# Tuning a minibinder against a gammaproteobacterial stress-induced morphogen

Target sequence: MTKQQRLIDSLTAAFSPSHLQVANESHMHNVPPGSESHFKVQMVSEKFSGKRPVQQHQMVYAALGSLMQEIHALALHTWAPEQWAGEQAAASPQCLGGSK

Starting binder: DERRERIKRAWRAIYEELKRTSEDEDLVEFFKTLIDVYGGSNFEGIRREFEELFGDEEAERVLRLMEEAAR

Backbone model:
């Protein structure tokens, strides 16, 4: 089983997400072909409602556990459903870098 | 291995001081989580998360301390 599939399975089981995208981004780094070292996760889950982004990311790390030691880097983007709806409504590339 | 263990101990020491001195509980708890997850390695992954989630001077200072300890 690929690490990508293991990530998908673990996140699906833990968060029952309404949106989940797991992308292997290893090819964007100087690593051997076929590597599974760098991933991006975009996930929307009701379990993130009422949580700050840091808490949402901590929940993901806890759910993935030792799998985190098998990958080099993980880029997380997490939303509660209400945050995701607002994000889609504010679709302007330049507004994404506003105040943080 | 000795280098990784040394770095792990240094990062944990930074955590213990941050825990005592910082008013940002999110930063403190997140730092602990990342040390536990990466175990003294993968500083690039830690930097990415700190810059994504915090981006303030306290987080930058913590990252500098971690980087210096990893030398």
């Amino acid at each position: 089983m690929t690490k990508q599939q293991r990530l998908i399975d673990s996140l699906t089981a833990a968060f029952s997400p309404s949106h989940l995208q797991v992308a292997n981004e290893s090819h964007m780094h100087n690593v051997p072909p076929g590597s599974e070292s760098h991933f991006k996760v975009q996930m929307v889950s009701e379990k993130f409602s009422g949580k700050r982004p840091v808490q949402q990311h901590q929940m993901v790390y806890a759910a993935l556990g030792s799998l985190m030691q098998e990958i080099h880097a993980l880029a997380l983007h997490t939303w509660a459903p209400e945050q995701w709806a607002g994000e889609q409504a504010a679709a302007s590339p330049q507004c994404l870098g506003g105040s943080k | 291995d000795e280098r990784r263990e040394r770095i792990k101990r240094a990062w944990r020491a930074i955590y213990e001081e941050l825990k005592r001195t910082s008013e940002d509980e999110d930063l403190v708890e997140f730092f602990k989580t990342l040390i536990d997850v990466y175990g003294g390695s993968n500083f690039e992954g830690i930097r990415r998360e700190f810059e994504e989630l915090f981006g303030d001077e306290e987080a930058e200072r913590v990252l500098r301390l971690m980087e210096e300890a990893a030398r």

The target is a stress-induced morphogen from Gammaproteobacteria, possibly one domain of it. The site centres on a helical face carrying P53, V54, H57, Q58 and Y61, with R52 at one end and M68 and H72 toward the other.

The 71-residue binder engages mainly through helices 2 and 3. Its F30, L34, V37, Y38, L53 and F54 supply hydrophobic contacts, while its D26 pairs with target R52 and its E49 hydrogen bonds to target H57 and Y61. All structures here, and all verdicts on whether binding rises, falls or holds, are computed rather than measured. Each step mutates the incumbent, meaning the best design so far.

## Step 1: E44K+L53K

Both mutations put lysine on binder helix 3. E44 only grazes target H29 and H72, while L53 rests against target P53, V54 and H57.

The pair is expected to hurt binding and is dropped. No reliable pose emerges. A charge on the nonpolar patch around target V54 is a plausible cause, but the two effects cannot be separated.

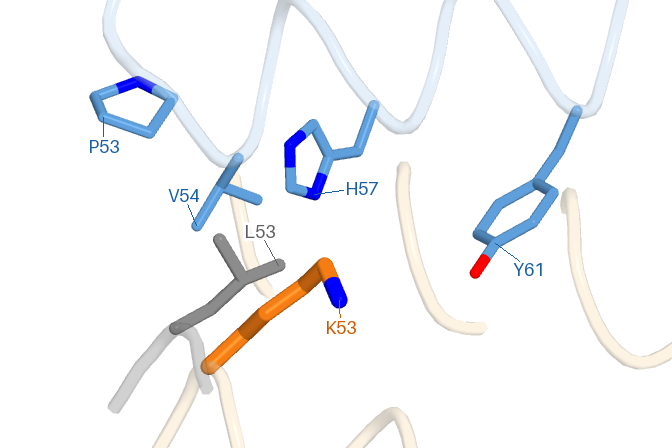
Binder L53K near target P53, V54, H57 and Y61, with the old side chain gray, the new one orange and target residues blue. The close-ups each come from a single predicted structure, whose polar contacts are dashed; the text counts only contacts that most of the models share.

## Step 2: N42L+E49K

N42, in the loop between binder helices 2 and 3, hydrogen bonds to target H72. E49, on helix 3, does the same with target H57 and Y61.

This combination is expected to hurt, so the starting design stays. The variant cannot be placed with confidence. Neither new side chain can accept a hydrogen bond, so either mutation could be breaking a polar anchor.

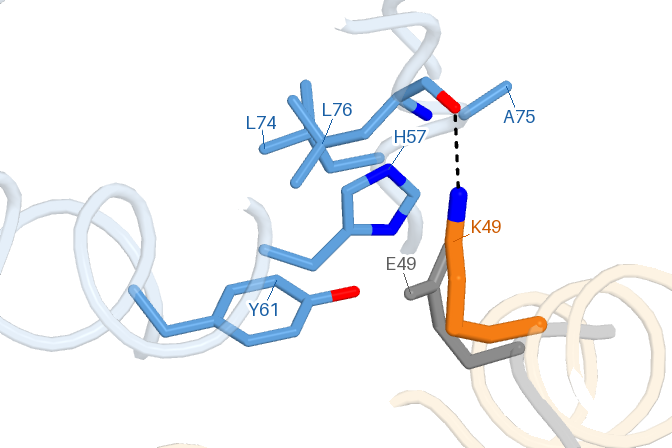
Binder E49K with target H57, Y61 and L74 to L76.

## Step 3: S41G

Binder S41 sits in the same loop and has no persistent contact with the target.

Binding is expected to stay about level, and the incumbent is kept. Glycine finds no lasting partner either, which suggests that the serine hydroxyl contributes little here.

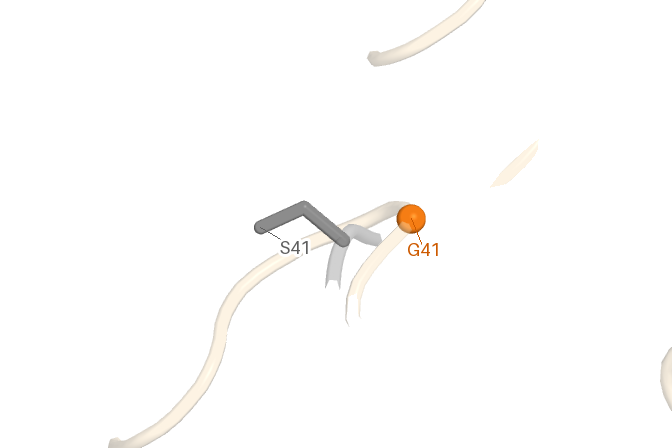
Binder S41G, with the old binder overlaid on the new pose and no target residue near enough to draw.

## Step 4: F30V+V37D

On binder helix 2, F30 lies against target V54 and Y61, and V37 against target Y61 and M68.

Together the mutations are expected to hurt badly, and neither is kept. There is no trustworthy pose to inspect. Valine covers less surface than phenylalanine, and aspartate is costly to strip of water beside nonpolar groups, so both are suspects.

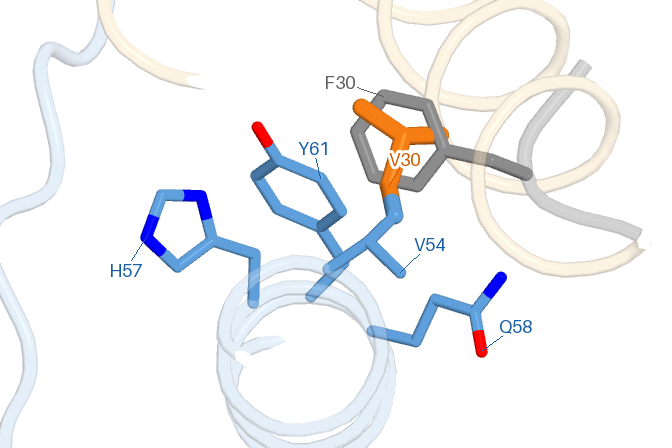
Binder F30V beside target V54, H57, Q58 and Y61.

## Step 5: D26L+V37S

Binder D26, early in helix 2, forms a salt bridge with target R52 and touches target V54. Farther along, V37 meets target Y61 and M68.

The change is expected to hurt severely and is discarded, with the binding pose left uncertain. Leucine cannot form the salt bridge. Both variants with a polar residue at binder position 37 fare poorly, hinting at a need for nonpolar surface, though neither isolates that position.

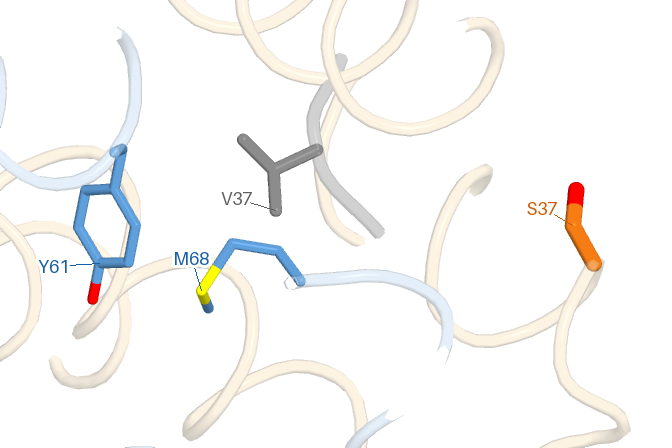
Binder V37S near target Y61 and M68, with the variant overlaid on the earlier design's pose.

## Step 6: E2L+N42S

Binder E2, on helix 1, has no regular target partner. Loop residue N42 leans on target H72 and hydrogen bonds to it.

This pair is expected to help greatly and becomes the incumbent. L2 makes no stable contact, while S42 stays against target H72 and bonds to its backbone. Binder E29 gains a salt bridge to target R52, contact with V54 and a further hydrogen bond to Q58. Binder F30 and T33 lose touch with target Y61.

The shorter serine may let the binder settle differently. Its location makes N42S the likelier contributor, but the credit belongs to the pair.

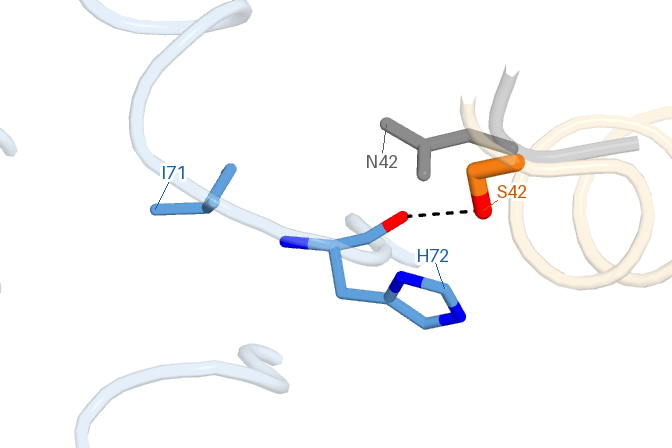
Binder N42S next to target I71 and H72.

## Step 7: R48E+E49D

These are neighbours on binder helix 3. In the incumbent, R48 forms a salt bridge with target E25. E49 hydrogen bonds to target H57, Y61 and the L76 backbone, and nestles against Y61 and L76.

The double mutation is expected to hurt and is set aside. The binder shifts, its E48 has no steady partner, and its D49 keeps target H57 and Y61 but loses L76. Binder E29 also gives up its recent gains, although new contacts appear along helix 2. Charge reversal and shorter reach could both contribute.

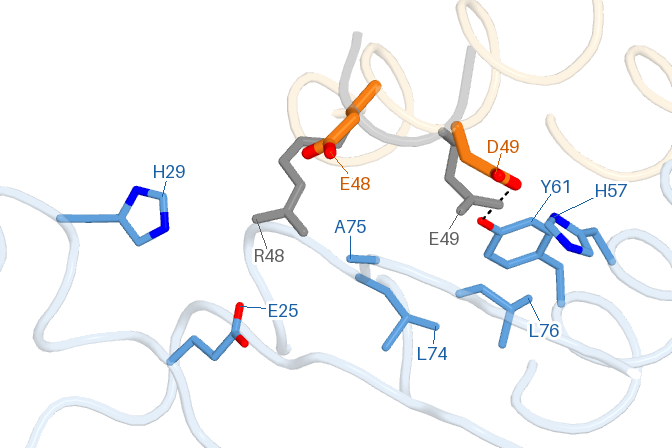
Binder R48E+E49D among target E25, H57, Y61 and L76.

## Step 8: R48E

Here the only mutation reverses the charge of binder R48, the partner of target E25.

Alone, it is expected to hurt a great deal, so arginine stays. The salt bridge disappears, binder E44 lets go of target H72, and binder E49 no longer rests on target Y61. Replacing an attraction with a possible repulsion is the likely cause. The contacts do not explain why step 7 is milder.

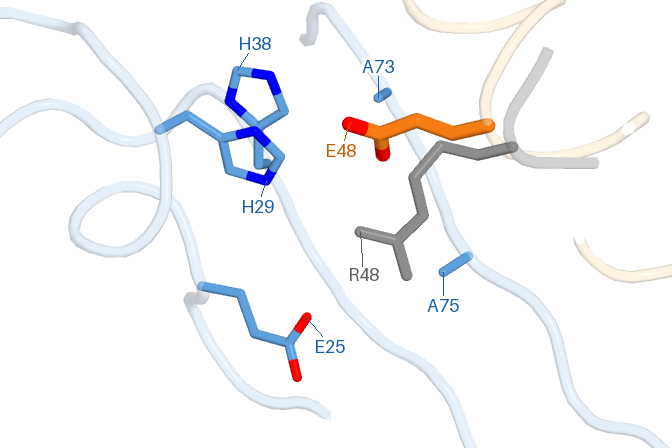
Binder R48E with target E25, H29, H38, A73 and A75.

## Step 9: F50M

F50 is on binder helix 3 and makes no sustained contact with the target. The mutation swaps its rigid ring for a flexible nonpolar chain.

Methionine is expected to help, and it joins E2L+N42S in the incumbent. M50 has no sustained target contact either, so direct interactions do not account for the gain. Altered packing within the binder is one possibility.

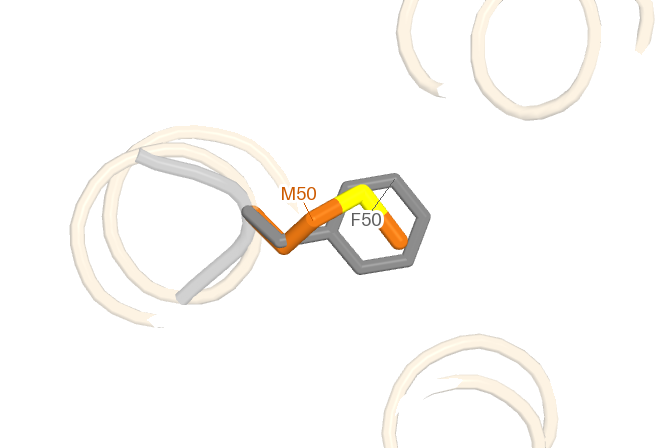
Binder F50M, with no target residue close enough to show.

## Step 10: F30A+E49D

Binder F30 now sits against target V54 and H57, while binder E49 links target H57 and Y61 with L76. Both side chains get shorter.

Trimming them is expected to hurt heavily, and the incumbent stands. No dependable pose is found, perhaps because helices 2 and 3 lose grip at the same time.

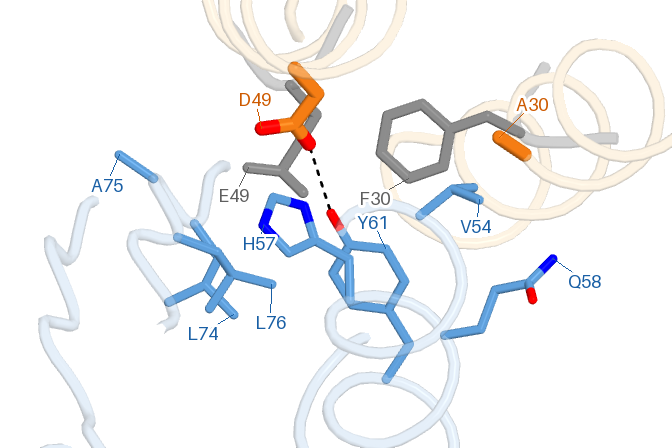
Binder F30A+E49D facing target V54, H57, Y61 and L76.

## Step 11: E49D

This mutation keeps the charge but removes one methylene from binder E49, which reaches target H57, Y61 and L76.

It is expected to hurt sharply and is not adopted. D49 still hydrogen bonds to target H57 and Y61, but it leans on H57 in place of Y61 and L76, and the bond to the L76 backbone is gone. Binder E29 and F30 also rearrange their contacts. Aspartate seems too short to span the target's helix and strand.

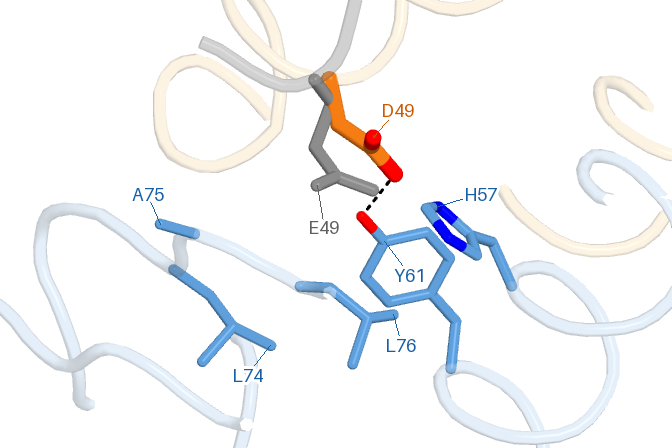
Binder E49D beside target H57, Y61 and L74 to L76.

## Step 12: S41G+E49D

Binder loop residue S41 just brushes target H72 in the incumbent. Its mutation comes with the shortening of E49, the link to target H57, Y61 and L76.

The result is expected to hurt considerably and is rejected. G41 has no stable contact, and D49 again misses target L76. Since E49D does similar damage alone and S41G is neutral in step 3, the aspartate probably carries the loss.

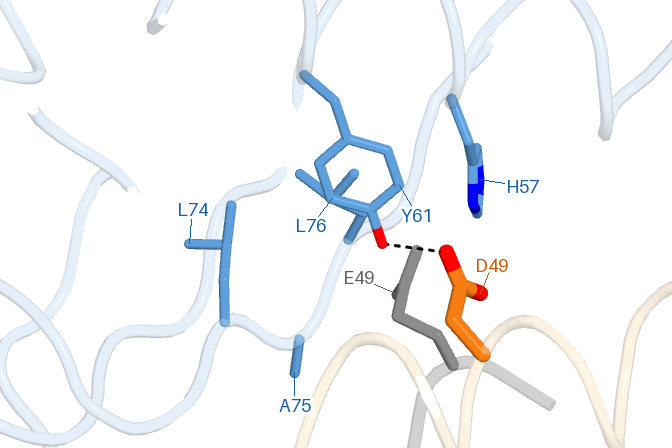
The binder's E49D mutation, with target H57, Y61, L74, A75 and L76.

## Step 13: F30A+R48E

One mutation removes the binder ring that touches target V54 and H57. The other reverses the charge facing target E25.

They are expected to hurt, leaving the incumbent in place. A30 retains only target V54, E48 merely skims target A73, and binder E49 stops resting against target L76. The lost salt bridge and reduced nonpolar contact are reasonable explanations.

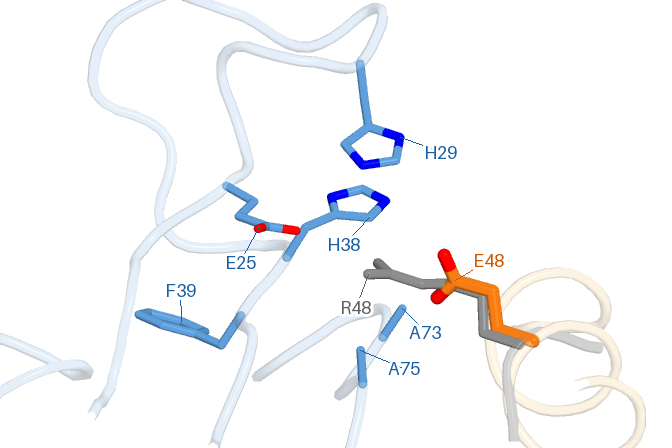
Binder R48E near target E25, H29, H38 and A73.

## Step 14: R48E+E49D

The pair from step 7 returns, now with M50 present. Binder R48 starts out paired with target E25, and E49 bonded to target H57, Y61 and L76.

In this background it is expected to hurt greatly, and it is not carried forward. The links to target E25 and L76 both vanish. Binder F30 and I46 pick up target Y61, and binder V37 makes a backbone hydrogen bond to target Q69, but these apparently do not compensate.

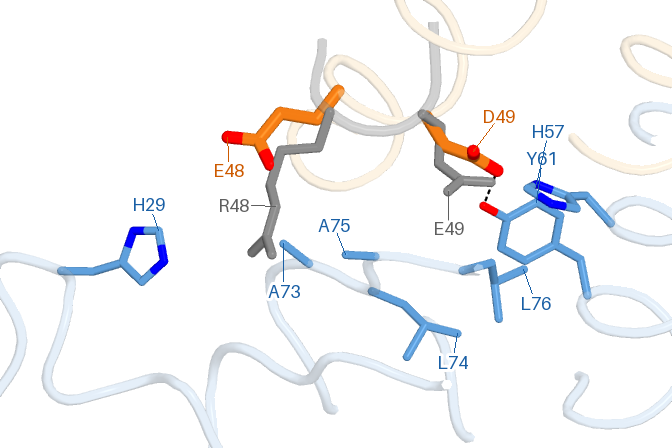
Binder R48E+E49D with target H29, H57, Y61 and A73 to L76.

## Step 15: R48E

Binder R48, salt-bridged to target E25, is now mutated alone in the M50 design.

The reversal is expected to hurt badly, and R48 remains. This time E48 touches and hydrogen bonds to target H77, while binder E29 loses contacts with target Q58 and binder F30 leaves target H57. Every E48 variant lacks the bridge to target E25, making that the most consistent explanation.

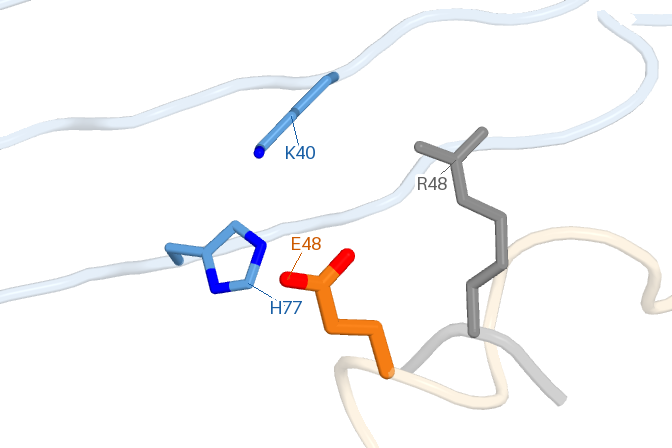
Binder R48E near target K40 and H77, with the old binder overlaid on the new pose.

## Step 16: F30A

On binder helix 2, the F30 side chain covering target V54 and H57 is cut back to a methyl group.

Losing the ring is expected to hurt severely, so phenylalanine is retained. A30 reaches target V54 but not H57, suggesting that bulk is needed to fill this spot. F30A and R48E each fare worse alone than together in step 13, which the contacts leave unexplained.

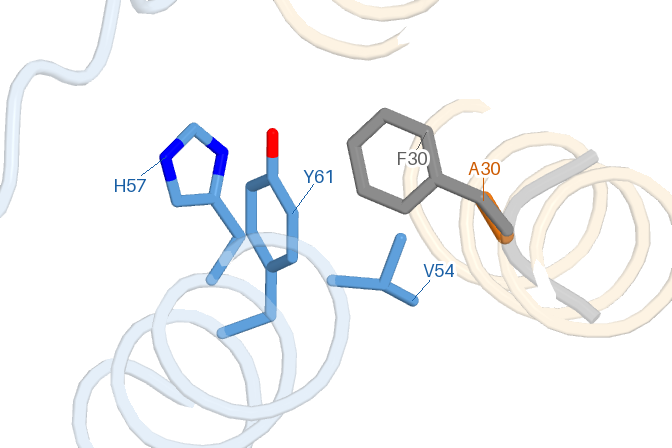
Binder F30A against target V54, H57 and Y61.

## The final design and what the target wants

The best design comes from step 9 and carries E2L+N42S+F50M. Together, these mutations are expected to help binding greatly relative to the start.

Final binder: DLRRERIKRAWRAIYEELKRTSEDEDLVEFFKTLIDVYGGSSFEGIRREMEELFGDEEAERVLRLMEEAAR

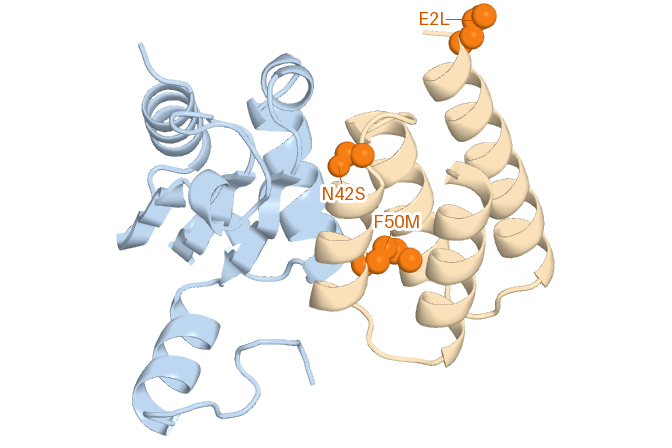
The final complex, with the target pale blue, the binder pale orange and the side chains changed by E2L+N42S+F50M as orange spheres.

The predictions most clearly favor three binder residues, each tested by a single mutation. Position 30 suits a bulky hydrophobe such as phenylalanine over target V54 and H57. Position 48 suits a positive arginine facing target E25. Position 49 suits glutamate, long enough to join target H57 and Y61 to the L76 backbone.

With less certainty, because the mutations come in pairs, they favor nonpolar binder residues at 37, against target Y61 and M68, and at 53, against target P53, V54 and H57. The same caution applies to a small polar serine at 42 beside target H72, an acid at 26 facing target R52, and an acid at 44, which ends up bonded to target H29 and H38. Methionine at binder position 50 is favored without any lasting target contact.

The changes to avoid, as modelled, are shrinking binder F30, shortening E49, reversing the charge of R48 and, more tentatively, putting polar or charged side chains on the binder's hydrophobic face.